Designing a minibinder for the Immunity MXAN-0049 protein domain

The surface covered here is a patch of strands, flanked by a helix and several loops, on the Immunity MXAN-0049 protein domain-containing protein from Rhizobium oryzihabitans. An 88-residue minibinder runs its first strand between target strands and rests helices alongside. The structures and all effects on binding come from computer prediction, and none of them has been measured.

Target sequence: MIIETQVDAVDEERSEFQKYEVNDPVRPDRAGEYRSFFNLVVDPSKIGDHHIFRLKKHLGSIIVSEEVKRRFEAVGVTGAVFESVNGDMRTVA

Starting binder: HHHHHLFVIKIDIEFVKEVEKSGGGIEAFESAFESLRRLLRELEEEEEEEGGVSEELMEMYRDFAVELLKMFIRNVLGLDPDTVEFVN

Folding the sequences together gives this model.
Amino acid sequence: MIIETQVDAVDEERSEFQKYEVNDPVRPDRAGEYRSFFNLVVDPSKIGDHHIFRLKKHLGSIIVSEEVKRRFEAVGVTGAVFESVNGDMRTVA
Amino acid sequence: HHHHHLFVIKIDIEFVKEVEKSGGGIEAFESAFESLRRLLRELEEEEEEEGGVSEELMEMYRDFAVELLKMFIRNVLGLDPDTVEFVN
């Protein structure tokens, strides 16, 4: 059995998402899991010191630390795309 | 401003090719490269034939993507992908 790091770290107050409904016509077995994120925000206080992990209840999201992103950029690799999950960058004073 | 910045990462076949070139001489990567290339071809074929990809095939891709990323992070970037704590 392979145990992978999965963190229940979605910040539901700041994220915009849809969950599978109890009687989803296609996937009733996934009720309560996240179907999609319009804006995903992760709560950093819940992740500890992980450099890579998956979101609990949305295993399709592979999350990496900023240190990993910076090192990918320093190496100059292609074929990797990063999307920030720290929320909307726009600030209104 | 004491926020840790986190990112969703997505990789594709170009990343696999880039790691092959960058990883020169790392035999542990060769089997993972072949497996992931084959899975990416299967994903593309299924999408064309059925207009979508089965959840089982997507899960296989995600599992291999995580393993390749961990190997790259450990062996090329020099970070411990399985770190569970920092001192301080």

Each candidate makes substitutions in the binder and is compared with the current lead, initially the starting design.

Q: What do Ile9Ala and Phe72Tyr do? Binder Ile9 packs against target Ile62, Val64, Phe72, Ala80 and Phe82, while binder Phe72 meets target Phe72 and Val77.

A: Predicted binding is weaker, and the starting design stays. No reliable pose emerges. Alanine may leave a cavity, or the tyrosine hydroxyl may sit poorly among nonpolar groups.

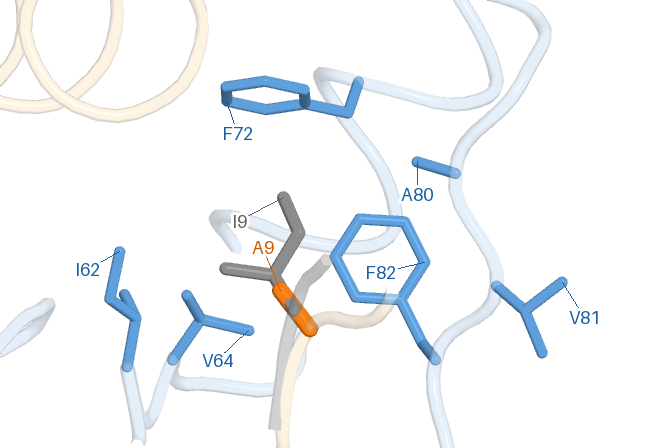
Ile9Ala near target Ile62, Phe72 and Phe82, with the old side chain gray, the new one orange and target residues blue. Throughout, dashed lines are the polar contacts of just the one model drawn; a bond that most other predictions lack is treated as absent in the text.

Q: How about Val66Tyr, where the valine in the binder's third helix touches target Arg54 and Ile62?

A: This gives stronger predicted binding and becomes the current lead. Tyrosine keeps both contacts and also reaches target Glu4, Ile52 and Phe53. The ring probably fills space that valine is too short to cover.

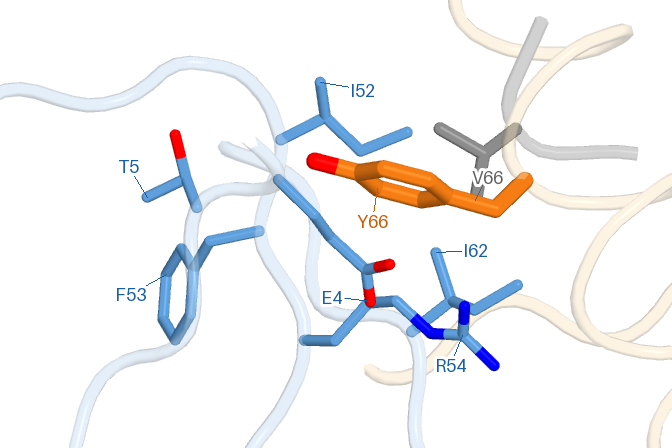
Val66Tyr with target Glu4, Ile52, Phe53, Arg54 and Ile62.

Q: What follows from Leu6Phe with Arg62Ala? Binder Leu6 lies against target Val42, Ile47, Phe53 and Ile63, and binder Arg62 against target Gly60.

A: Predicted binding is stronger, so both are kept. Phe6 trades target Phe53 for Pro44 and Ser65, and Ala62 adds target Ile62. Binder Glu56 also gains a salt bridge to target Arg27, while Glu55 loses one to target Arg30. Broader packing or one less positive charge near target Arg54 could be responsible.

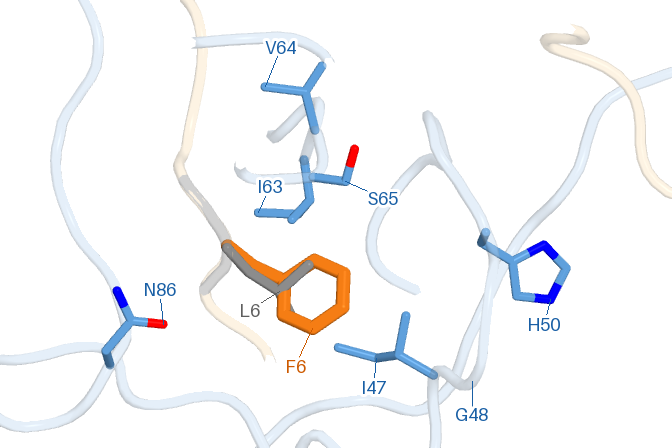
Leu6Phe with target Ile47, Ile63, Ser65 and Asn86.

Q: Next come Phe15Glu and Ala65Gly. Binder Phe15 covers target Phe72, Val77 and Gly79, and Ala65 only grazes target Ile62. What happens?

A: Predicted binding is far weaker, with no dependable pose, and both are dropped. Glutamate would put a charge on a nonpolar patch, and glycine tends to loosen a helix, so either may be at fault.

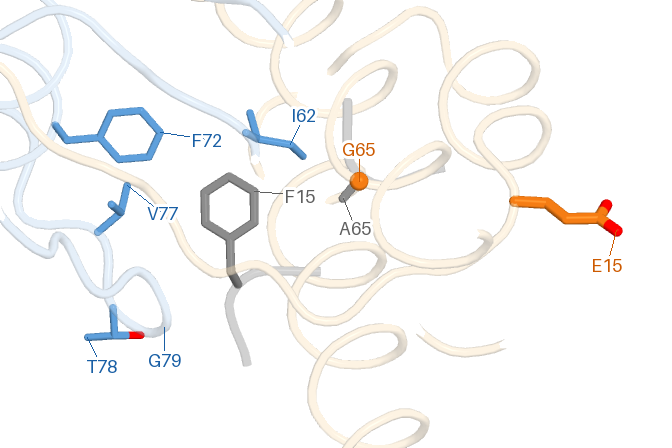
Phe15Glu and Ala65Gly laid onto the earlier pose, near target Ile62, Phe72 and Val77.

Q: And Phe7Arg with Asp12Ser? Binder Phe7 pairs its backbone with target Val64 and packs on target Glu66, Lys69, Phe82, Glu83 and Ser84. Binder Asp12 makes a backbone hydrogen bond with target Gly79.

A: The current lead stands, because predicted binding is much weaker. The binder shifts, neither new residue holds a lasting contact, and binder His5 loses target Glu66. The strand pairing appears disrupted, though this candidate cannot say by which change.

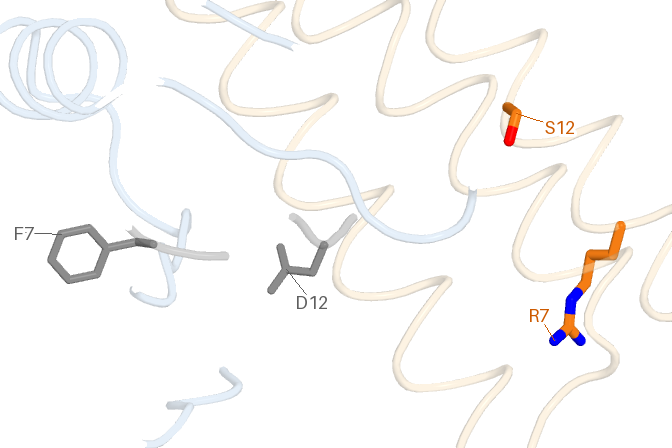
Phe7Arg and Asp12Ser, with the old binder laid onto the new pose and no target residue near enough to draw.

Q: What about Ile11Thr and Leu77Arg? Binder Ile11 brushes target Gly79 and Ala80. Binder Leu77 packs on target Arg71 and Phe72 and hydrogen-bonds to that arginine through its backbone.

A: Much weaker binding is predicted, no trustworthy pose forms, and neither is kept. The new arginine might be repelled by target Arg71, or threonine might unsettle the end of the binder's strand.

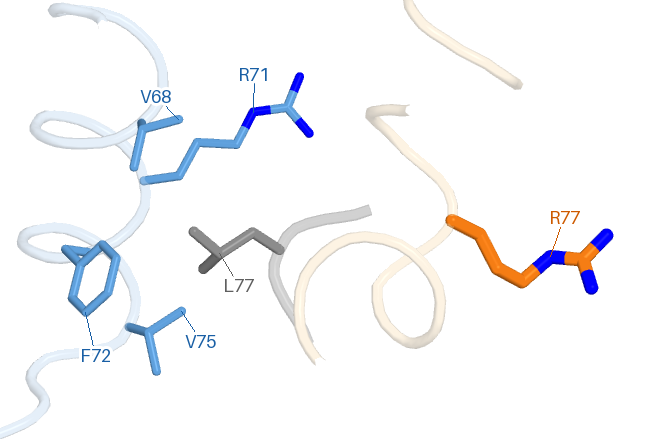
Leu77Arg laid onto the earlier pose, beside target Val68, Arg71, Phe72 and Val75.

Q: What does Phe7Arg do alone, replacing the ring that lies between target Lys69, Phe82 and their neighbours?

A: Predicted binding is again far weaker, and the candidate is set aside. The pose moves and Arg7 finds no stable partner, so this substitution is damaging even without Asp12Ser. The ring likely anchors the strand in a way a flexible, charged chain cannot.

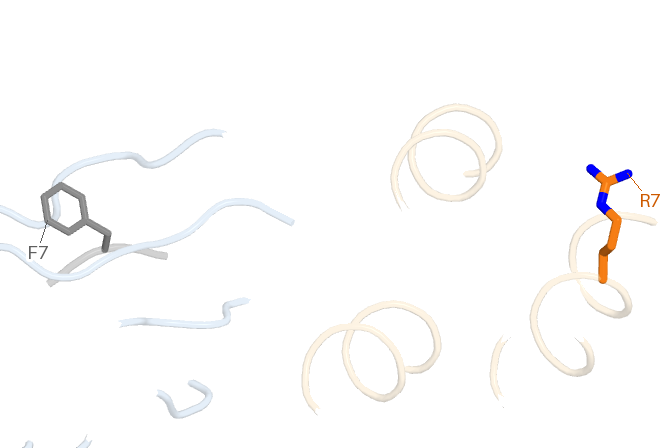
Phe7Arg, with the old binder laid onto the new pose and no target residue within drawing range.

Q: How do Ile9Leu, Ile11Ala, Ala62Ile and Leu79Phe fare together? Binder Ile9 sits among target Ile62, Val64, Phe72 and Phe82, and Ile11 skims target Gly79 and Ala80. Binder Ala62 meets target Gly60 and Ile62, and Leu79 meets target His51, Glu67, Val68 and Arg71.

A: They make predicted binding much weaker and are discarded. Leu9 keeps its backbone bond but packs only on target Phe82, Ala11 loses touch, Ile62 keeps alanine's partners, and Phe79 gives up target Glu67. Binder Asp12 also leaves target Gly79. Isoleucine's shape may matter at position 9, but the other changes cloud the picture.

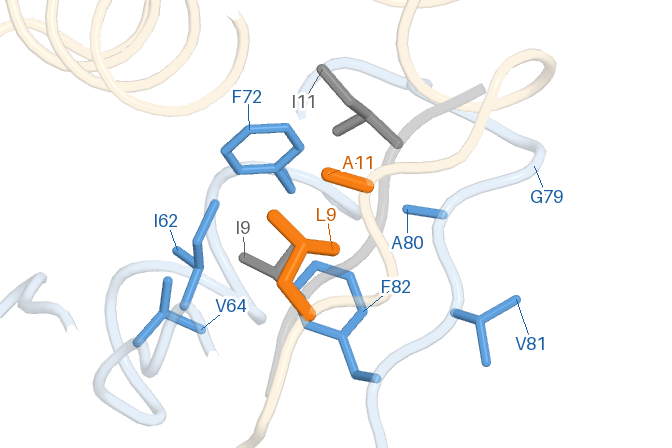
Ile9Leu and Ile11Ala with target Ile62, Val64, Phe72, Gly79 and Phe82.

Q: What of Phe15Leu and Leu77Tyr? Both original residues touch target Phe72, with Phe15 also on target Val77 and Gly79, and Leu77 on target Arg71.

A: Predicted binding comes out weaker, leaving the current lead in place. Tyr77 adds target Val75 and hydrogen-bonds to the target backbone at Arg71 and Phe72, but Leu15 retains only target Gly79. The lost aromatic packing may outweigh those gains.

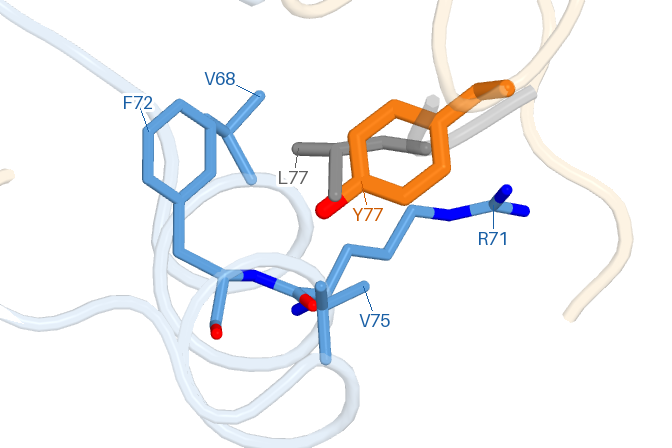
Leu77Tyr with target Val68, Arg71, Phe72 and Val75.

Q: How does Ile11Ala go with Glu55Asp? Binder Ile11 has only light contact with target Gly79 and Ala80, and Glu55 hydrogen-bonds to target His58.

A: The pair is predicted to bind more weakly and is not retained. Asp55 gains a hydrogen bond to target Tyr20 and a salt bridge to target Arg30, while Ala11 just grazes target Gly79. These contacts do not explain the decline; Ile11 may support the binder's own fold.

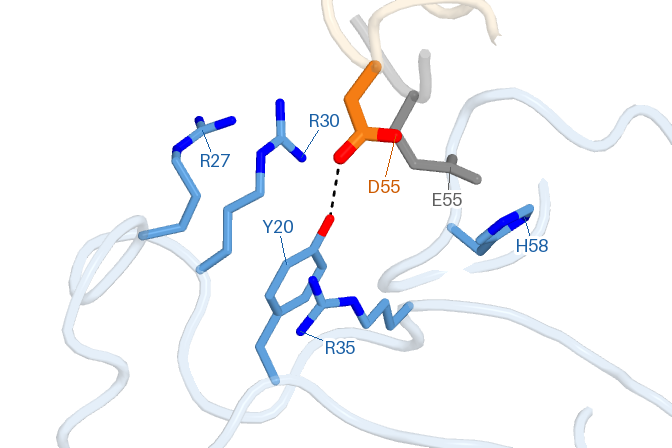
Glu55Asp with target Tyr20, Arg27, Arg30 and His58.

Q: What comes of Asp12Thr and Glu56Asp? Binder Asp12 rests on target Gly79, backbone to backbone, and Glu56 forms a salt bridge with target Arg27.

A: Stronger predicted binding makes this the current lead. Thr12 adds a side-chain hydrogen bond to the backbone of target Gly79, and Asp56 bridges both target Arg27 and Arg30. Each short polar side chain seems well placed, and either could account for the gain.

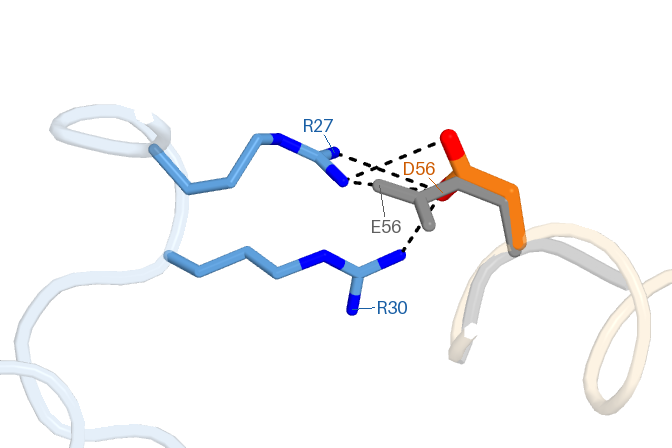
Glu56Asp with target Arg27 and Arg30.

Q: And Leu69Asn with Ile73Val? Binder Leu69 packs on target Ile52, Ile62 and Phe72, and binder Ile73 on target Ile52 and Val68.

A: Predicted binding becomes far weaker, without a credible pose, so both are dropped. Asparagine brings a polar amide into greasy surroundings and valine shortens the neighbouring contact, which together probably undermine the helix's grip.

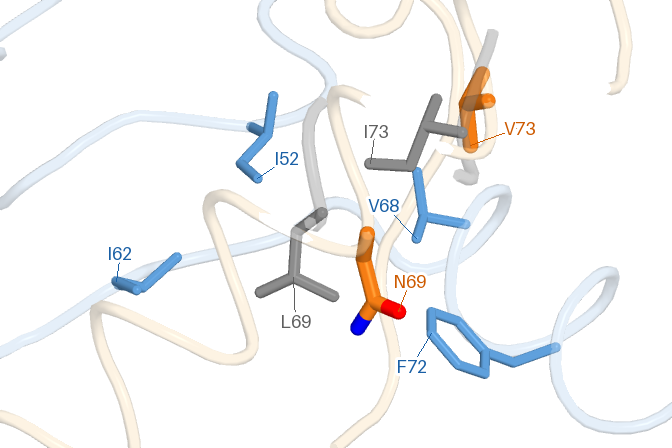
Leu69Asn and Ile73Val laid onto the earlier pose, with target Ile52, Ile62, Val68 and Phe72.

Q: What happens with Lys10His, Glu55Pro, Lys70Arg and Leu79Ile? Binder Lys10 pairs its backbone with target Val81, and Glu55 hydrogen-bonds to target His58. Binder Lys70 bonds to the backbone of target Ile3 and touches target Ile52, while Leu79 contacts target His51, Glu67, Val68 and Arg71.

A: Predicted binding is stronger, and all four pass into the current lead. His10 keeps the backbone bond, Pro55 rests on target Arg30, Arg70 only brushes lysine's partners, and Ile79 loses target Glu67. The contacts offer no clear reason, though proline might steady the start of its helix.

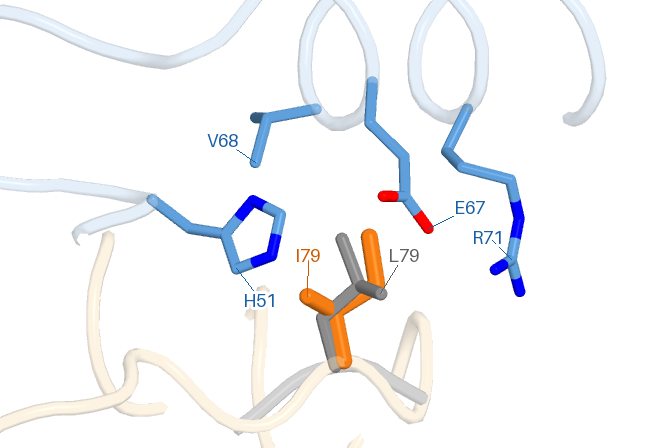
Leu79Ile with target His51, Glu67, Val68 and Arg71.

Q: What about Glu18Lys, Asp56Asn, Ala62Leu and Leu77Gln? Binder Glu18 hydrogen-bonds to target Thr78, and Asp56 bridges target Arg27 and Arg30. Binder Ala62 touches target Gly60 and Ile62, and Leu77 touches target Arg71, Phe72 and Val75.

A: None is kept, as predicted binding is much weaker. Lys18 loses the hydrogen bond, Asn56 both salt bridges, Leu62 its contact with target Ile62, and Gln77 its contact with target Val75. Neutralizing the aspartate is a plausible cause, but the losses cannot be separated.

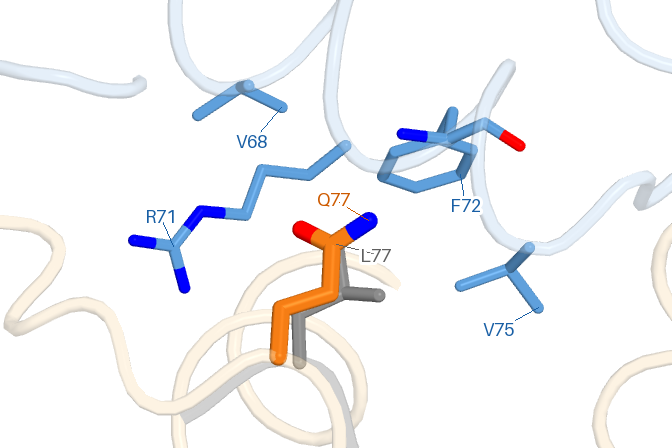
Leu77Gln with target Val68, Arg71, Phe72 and Val75.

Q: How do Val8Ile and Thr12Met compare? Binder Val8 pairs its backbone with target Glu83, and Thr12 bonds to target Gly79 through both backbone and side chain.

A: Predicted binding is about the same, so the current lead stays. Ile8 reaches target Leu40 and Val85, while Met12 loses the side-chain hydrogen bond. The effects may cancel, or both may be small.

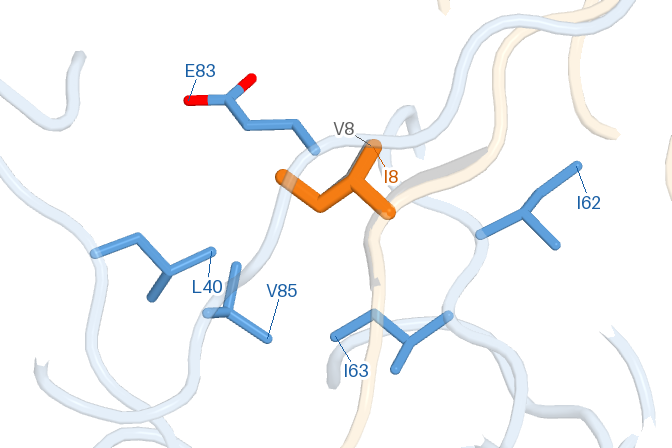
Val8Ile with target Leu40, Ile63, Glu83 and Val85.

Q: What does Glu14Arg do, at a binder position with no persistent target contact?

A: It leaves predicted binding essentially unchanged and is not adopted. Arginine reaches target Thr78 and Gly79, but such contact at the rim probably adds little.

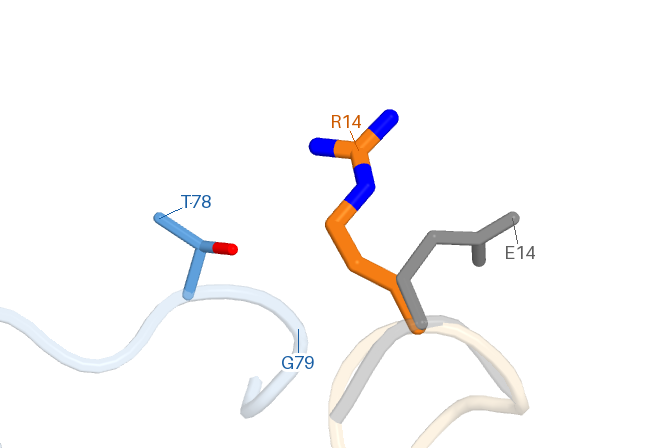
Glu14Arg with target Thr78 and Gly79.

Q: And Phe6His, where the binder's ring packs on target Val42, Pro44, Ile47, Ile63 and Ser65?

A: Predicted binding holds roughly level, and phenylalanine stays. Histidine keeps target Val42, Ile47 and Ile63 and the backbone pairing with target Val85, suggesting that the outer contacts are dispensable.

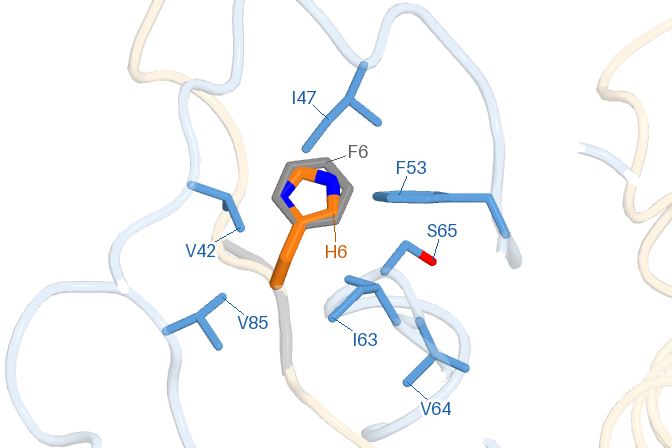
Phe6His with target Val42, Ile47, Ile63 and Val85.

The best design overall carries Leu6Phe, Lys10His, Asp12Thr, Glu55Pro, Glu56Asp, Arg62Ala, Val66Tyr, Lys70Arg and Leu79Ile. Its predicted binding is far stronger than the starting design's, and its interface is modelled with confidence.

Final binder: HHHHHFFVIHITIEFVKEVEKSGGGIEAFESAFESLRRLLRELEEEEEEEGGVSPDLMEMYADFAYELLRMFIRNVLGIDPDTVEFVN

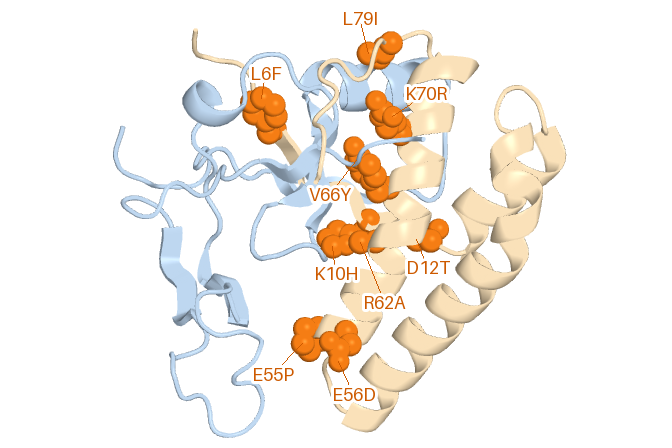
The final complex, with the target pale blue, the binder pale orange and side chains that differ from the start as orange spheres.

So what does this target want? The predictions favor a binder strand that pairs with the target backbone at Ile62 and Val64 on one side and from Gly79 to Val85 on the other. Two side-chain preferences rest on single substitutions: phenylalanine over arginine at binder position 7, and tyrosine over valine at 66, where the ring spans target Ile52, Phe53 and Arg54. Positions 6 and 14 look more forgiving.

The remaining evidence comes from combined changes. It favors nonpolar binder residues over the patch around target Ile52, Ile62 and Phe72, namely Ile9, Phe15, Leu69, Phe72, Ile73 and Leu77, with Ile11 left intact. It also favors a small residue at binder position 62, an aspartate at 56 facing target Arg27 and Arg30, and perhaps threonine at 12. The predictions argue against shrinking the nonpolar anchors, putting polar or charged groups among them, and assuming that an extra contact at the rim will pay for packing lost at the centre.